Student: The target is a ferrous iron transporter FeoA-like domain-containing protein from Gammaproteobacteria, with this sequence: MQSRTLAQVSPGHRVRLVSIRGDRALSRRLLALGLTVGNEVEVLHSRKGDVIVGRGGNRLALGHDIADRVVIEELG

The starting design is a 90-residue minibinder: SWILTVNYNGKPAADEADVEDRVFLETAIKLKDKGPITDEDIEEELDDMMEDLKEKFPDISEKKLKRLRKKWRKALKALASGEDEIEVDQ

In silico complex, binder last:
């Protein structure tokens, strides 16, 4: 069974970050943006794996290579 | 491997900000998907985004449209030049 990633989430769904696959620089950069394990975000839009997420009033777009490294669990 | 952020620097976002942010961010994703981005591509998308905002917010001020266009142009030019992390401060 394949792990679900942020790139695979349908718009309108909230998710909780479970882990980040990647090098230390990526993990630190995502941490600075509030994308840490245990945090919740809402997926606002997706296109071919590129996603827009909302967290704490901020919005950001992540390219699919990054979004596919963010392991999530869907809420609700 | 790119990230594009809209930052409010701790300020509360206005009610219309969600729509504005999504217009911009969805456009940026579409542009990145197309391949090499020219200055002409950027200006065309800026025109389309401004018209989209005027339709969604008929009472939007010209001052606000000018401010958004300037910030969005800078961000899209950065995206076109291959920058991996781009931040739009609101």

How does it sit on the target?

Tutor: Every structure and effect here comes from computed predictions and their comparison, not from measurement. The binder's first strand pairs with a target strand, with backbone hydrogen bonds from Trp2, Leu4 and Val6 to target Gly63, Ala61 and Arg59. Binder Ile3 rests on target Leu33, Leu62 and Ile66. The binder's first helix lays Leu25 and Ile29 over target Ile52, while its aspartates pair with target Arg47, Lys48 and Arg59.

Student: What happens in the binder mutant Tyr8→Asn + Arg22→Met + Asp33→Glu?

Tutor: Tyr8 grazes target Asn58, Arg22 lies against target Leu44 and hydrogen-bonds to its backbone, and Asp33 forms salt bridges with target Arg47 and Lys48. The mutant is predicted to bind better and becomes the parent sequence, on which further swaps are made. Asn8 hydrogen-bonds with target Gly57 and Asn58, Met22 covers target Leu44 and Ile52, and Glu33 keeps both bridges. The new hydrogen bonds and hydrophobic cover may both help, but no one swap can take the credit.

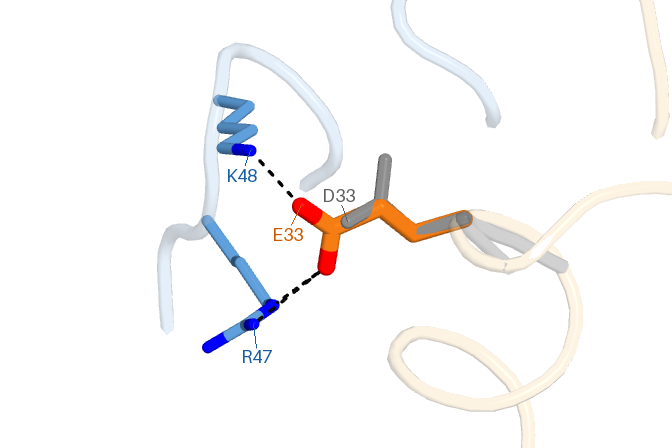
Asp33→Glu beside target Arg47 and Lys48, with the old side chain gray, the new one orange and target residues blue. Throughout, dashed lines are the polar contacts of just the one model drawn; only those that persist from model to model count as bonds in the text.

Student: What about Glu26→Tyr + Leu31→Gly + Glu33→Lys?

Tutor: Glu26 touches target His45, Leu31 has no lasting target contact, and Glu33 pairs with target Arg47 and Lys48. This one is predicted to bind far worse, with no reliable placement on the target. Lysine may be repelled by that basic patch, and glycine may loosen the helix.

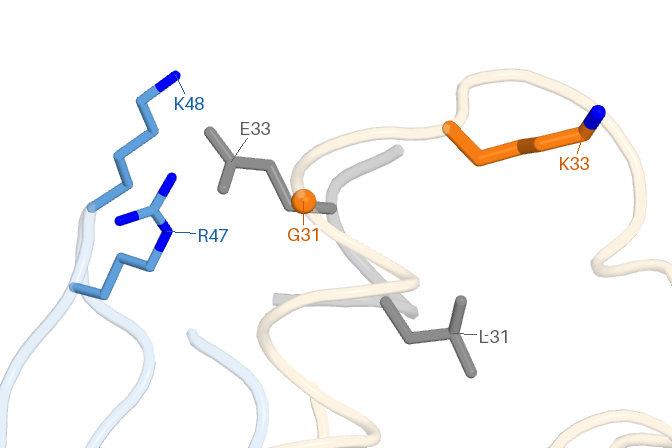
Glu33→Lys + Leu31→Gly overlaid on the parent's pose, with target Arg47 and Lys48.

Student: And Glu85→Leu?

Tutor: Glu85, on the binder's second strand, forms a salt bridge with target Arg29. Predicted binding is about the same, so the parent sequence stays. Leu85 meets target Leu33 instead, and binder Asp84 loses its backbone hydrogen bond to target Arg29. The gains and losses seem to cancel.

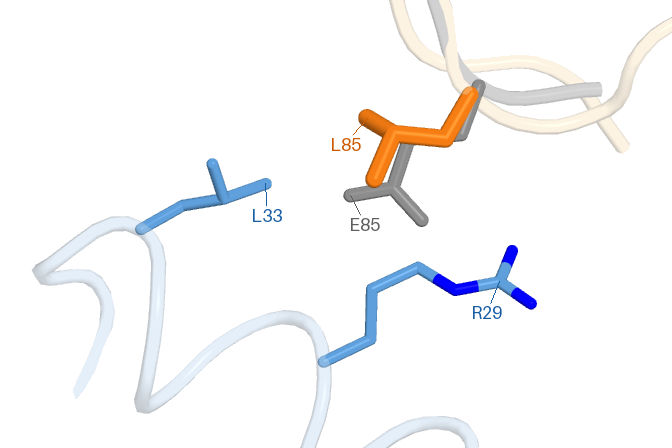
Glu85→Leu with target Arg29 and Leu33.

Student: What does Leu25→Val do?

Tutor: Leu25 reaches from the helix to target Ile52 and Arg59. With valine, the design is predicted to bind much worse, and its position becomes uncertain. Valine is also hydrophobic, but it is shorter and less suited to a helix, so reach and shape probably matter here.

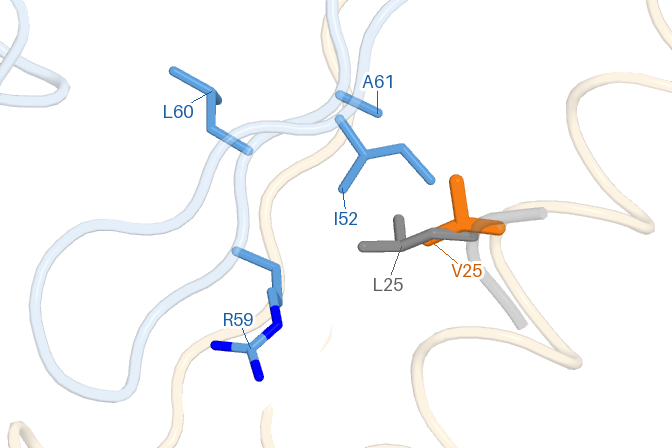
Leu25→Val with target Ile52, Arg59, Leu60 and Ala61.

Student: How does Asn8→Leu + Met22→Glu + Glu26→Tyr fare?

Tutor: Asn8 hydrogen-bonds with target Gly57 and Asn58, Met22 covers target Leu44 and Ile52, and Glu26 meets target His45. The prediction is far worse binding, without a dependable pose. A charge on the hydrophobic patch is one plausible cause, and the loss of asparagine's polar side chain is another.

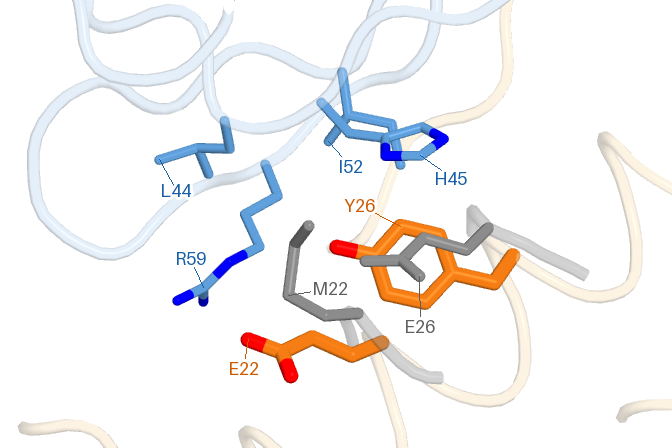
Met22→Glu + Glu26→Tyr with target Leu44, His45, Ile52 and Arg59.

Student: And Thr5→Ile + Lys11→Pro + Ile29→Glu?

Tutor: Thr5 brushes target Leu33, Arg59 and Leu60, and Lys11 skims target Gly57. Ile29 nestles among target Arg47, Asp50, Ile52 and Ala61. The mutant is predicted to bind far worse, and no clear complex emerges. Glu29 is a suspect, since it would put an acid in a partly hydrophobic site beside target Asp50, but the other swaps could contribute.

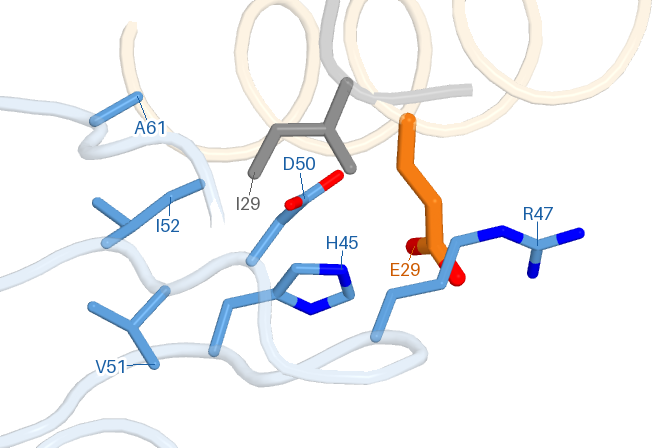
Ile29→Glu overlaid on the parent's pose, with target Arg47, Asp50, Ile52 and Ala61.

Student: What comes of Asp18→Ala?

Tutor: Asp18, on the helix, forms a salt bridge with target Arg59. The alanine mutant is predicted to bind better and is the new parent sequence. Ala18 hardly meets that arginine, which now pairs with binder Asp21 and lies against binder Met22. Binder Thr5 also settles on target Leu60. Removing one acid may free the arginine to sit more favorably.

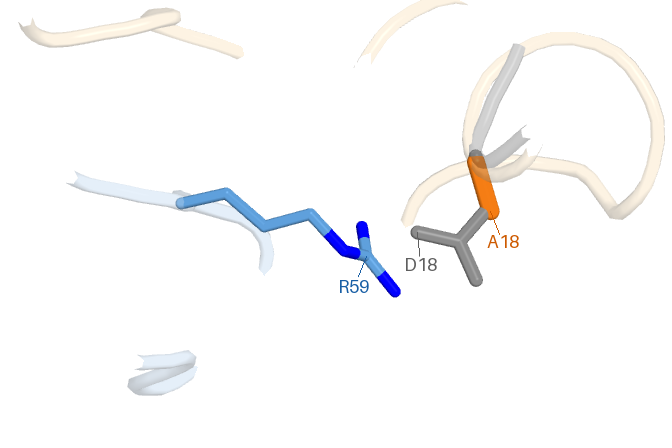
Asp18→Ala beside target Arg59.

Student: What about Trp2→Pro + Thr5→Ile + Met22→Glu?

Tutor: Trp2 spreads over target Asp50, Ala61, Leu62 and Gly63, Thr5 touches target Leu60, and Met22 covers target Leu44, Ile52 and Arg59. Much worse binding is predicted, with the pose unresolved. Proline lacks both tryptophan's broad ring and a backbone NH for hydrogen bonding, which could matter, though it arrives with two other swaps.

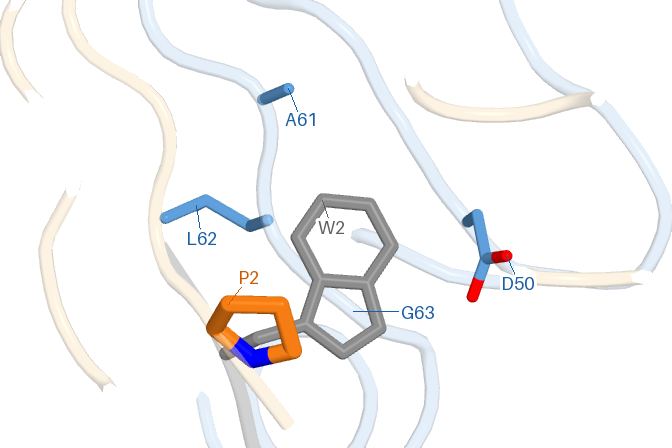
Trp2→Pro with target Asp50, Ala61, Leu62 and Gly63.

Student: And Trp2→Ala alone?

Tutor: Trp2 covers that same patch and shares a backbone hydrogen bond with target Gly63. This mutant is predicted to bind far worse and cannot be placed reliably. Alanine can still make backbone hydrogen bonds, so the large aromatic side chain is probably what is missed.

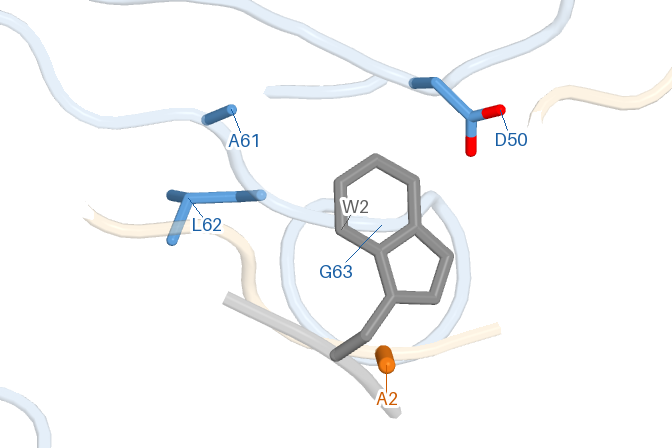
Trp2→Ala with target Asp50, Ala61, Leu62 and Gly63.

Student: How does Asp21→Glu compare?

Tutor: Asp21 pairs with target Arg59 from the helix. With glutamate, the design is predicted to bind worse. The salt bridge remains, so the contacts do not explain the drop.

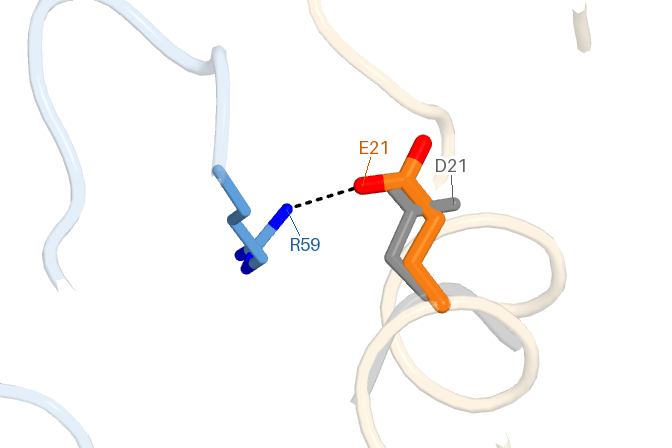
Asp21→Glu beside target Arg59.

Student: What happens with Ile3→Gln + Ala18→Trp + Ile29→Tyr?

Tutor: Ile3 rests on target Leu33, Leu62 and Ile66, Ala18 grazes target Arg59, and Ile29 sits among target Arg47, Asp50, Ile52 and Ala61. Predicted binding is far worse, with no trustworthy pose. Glutamine brings a polar group to a hydrophobic patch, and either new ring might crowd the helix against the target.

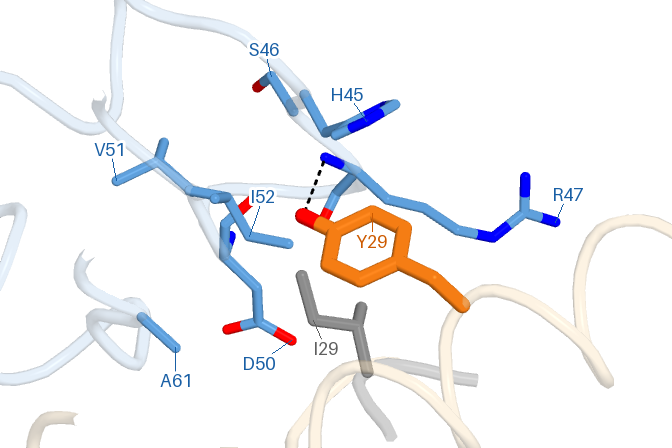
Ile29→Tyr with target Arg47, Asp50, Ile52 and Ala61.

Student: And Asn8→Phe + Met22→Glu + Glu26→Lys?

Tutor: Asn8 bonds with target Gly57 and Asn58, Met22 covers target Leu44, Ile52 and Arg59, and Glu26 touches target His45. The mutant is predicted to bind much worse. Phe8 only brushes target Leu33 and Asn58, while Lys26 still meets the histidine. Glu22 gives up the hydrophobic contacts and pairs with target Arg59, which loses its bridge to binder Asp21. The new ion pair apparently cannot repay the lost packing and hydrogen bonds.

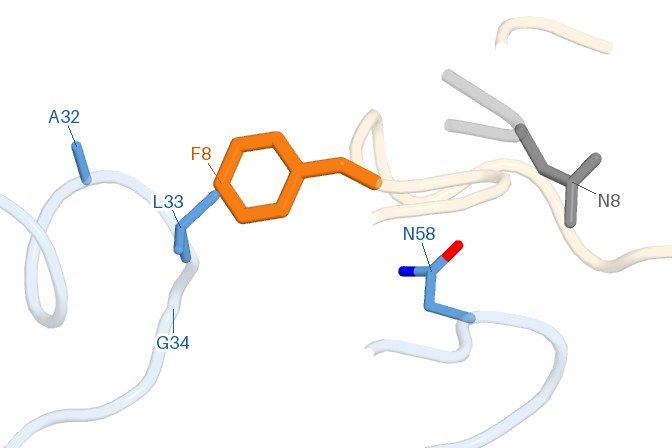
Asn8→Phe with the parent overlaid on the mutant's pose, near target Leu33 and Asn58.

Student: What about Ser1→Tyr + Met22→Asn + Glu85→Trp?

Tutor: Ser1 lightly touches target Arg29, Asp65 and Ile66, Met22 lies on target Leu44, Ile52 and Arg59, and Glu85 pairs with target Arg29. Far worse binding is predicted. Tyr1 reaches target Ile66 and Arg69, Asn22 hydrogen-bonds to target Arg59, and Trp85 lies on target Arg29 and Leu33. These contacts may be worth less than methionine's packing and the lost salt bridges of binder Asp21 and Glu85.

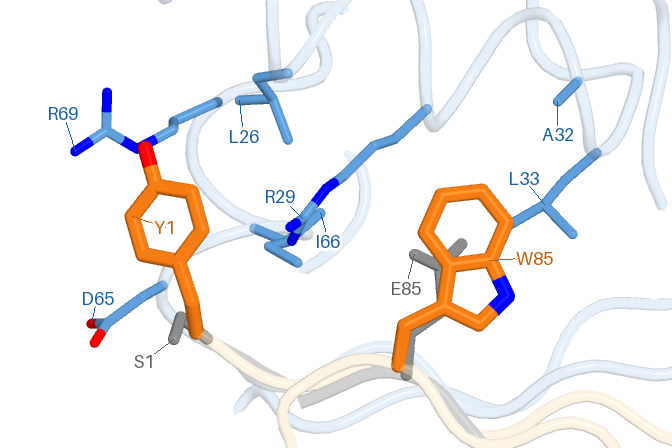
Ser1→Tyr + Glu85→Trp with target Arg29, Leu33, Ile66 and Arg69.

Student: What does Ile29→Tyr do by itself?

Tutor: Ile29 occupies the site lined by target Arg47, Asp50, Ile52 and Ala61. The mutant is predicted to bind far worse, leaving no convincing arrangement. The site probably suits a compact hydrophobic side chain and has too little room for tyrosine.

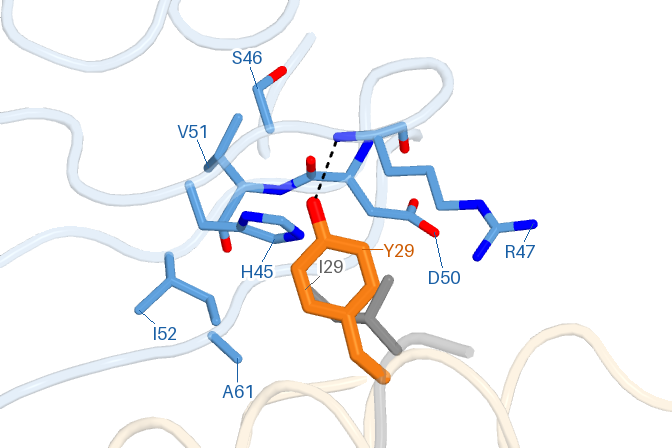
Ile29→Tyr with target His45, Arg47, Asp50, Ile52 and Ala61.

Student: And Val6→Glu?

Tutor: Val6 pairs backbone to backbone with target Arg59. With glutamate, the design is predicted to bind much worse, and its pose is uncertain. An acid near arginine might look attractive, but valine favors strands and may hold this backbone in place for pairing.

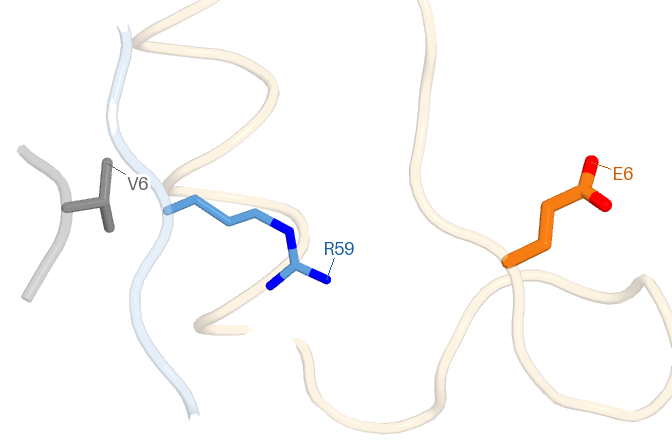
Val6→Glu overlaid on the parent's pose, beside target Arg59.

Student: How does Trp2→His + Val6→Phe + Met22→Val fare?

Tutor: Trp2 covers the patch around target Leu62, Val6 bonds to the backbone of target Arg59, and Met22 spans target Leu44, Ile52 and Arg59. The prediction is far worse binding, with no settled placement. Histidine and valine would likely cover less surface, and phenylalanine may crowd the strand, but their effects cannot be separated.

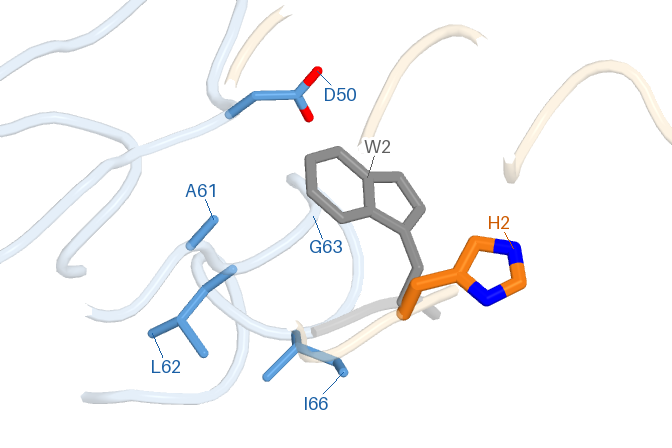
Trp2→His with target Asp50, Ala61, Leu62, Gly63 and Ile66.

Student: What about Thr5→Val + Ala13→Pro + Glu87→Ile?

Tutor: Thr5 touches target Leu60, Ala13 skims target Gly57 and Arg59, and Glu87 has no lasting target contact. This mutant is predicted to bind better and becomes the parent sequence. Val5 meets target Leu33 and Leu60, Pro13 rests on target Gly57, and Ile87 still makes no steady contact. Target Arg59 loses its bridge to binder Asp21 but hydrogen-bonds to the backbone of binder Ala18. Valine may suit the two leucines, and proline may stiffen its loop, though neither is tested alone.

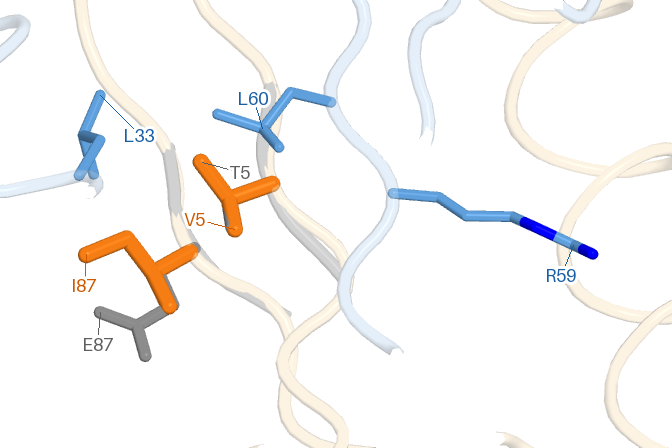
Thr5→Val + Glu87→Ile with target Leu33, Arg59 and Leu60.

Student: Which design is best overall?

Tutor: That one, which is predicted to bind far better than the start, with a confidently modelled interface. It carries Thr5→Val + Tyr8→Asn + Ala13→Pro + Asp18→Ala + Arg22→Met + Asp33→Glu + Glu87→Ile, and its sequence is: SWILVVNNNGKPPADEAAVEDMVFLETAIKLKEKGPITDEDIEEELDDMMEDLKEKFPDISEKKLKRLRKKWRKALKALASGEDEIIVDQ

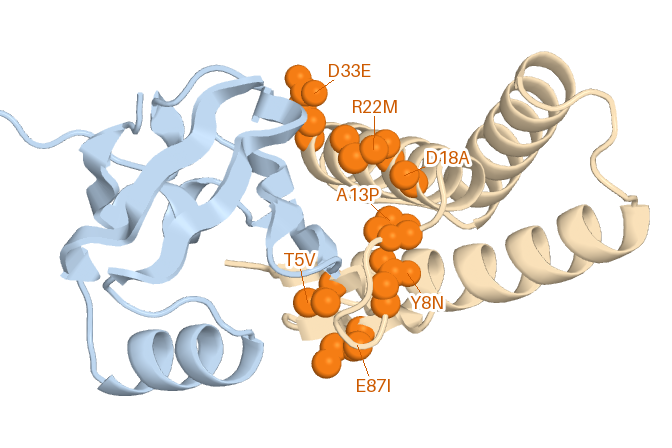
The whole final complex, with the target pale blue, the binder pale orange and side chains that differ from the start as orange spheres.

Student: So what does this target want from a binder?

Tutor: The predictions favor a strand paired along target Arg59 to Gly63, beside a helix with a closely fitting hydrophobic face over target Ile52. Single swaps make the clearest case for the binder's large aromatic Trp2, strand-forming Val6, and aliphatic Leu25 and Ile29. Combined swaps suggest, less firmly, hydrophobic side chains at binder positions 3, 5 and 22, asparagine at 8, proline at 13, and an acid at 33 facing target Arg47 and Lys48. Near target Arg59, alanine is favored over aspartate at binder position 18, and aspartate over glutamate at 21. The predictions argue against shrinking binder Trp2 or Leu25, putting an acid at 6 or a bulky ring at 29, and trading the packing of Met22 for a polar contact.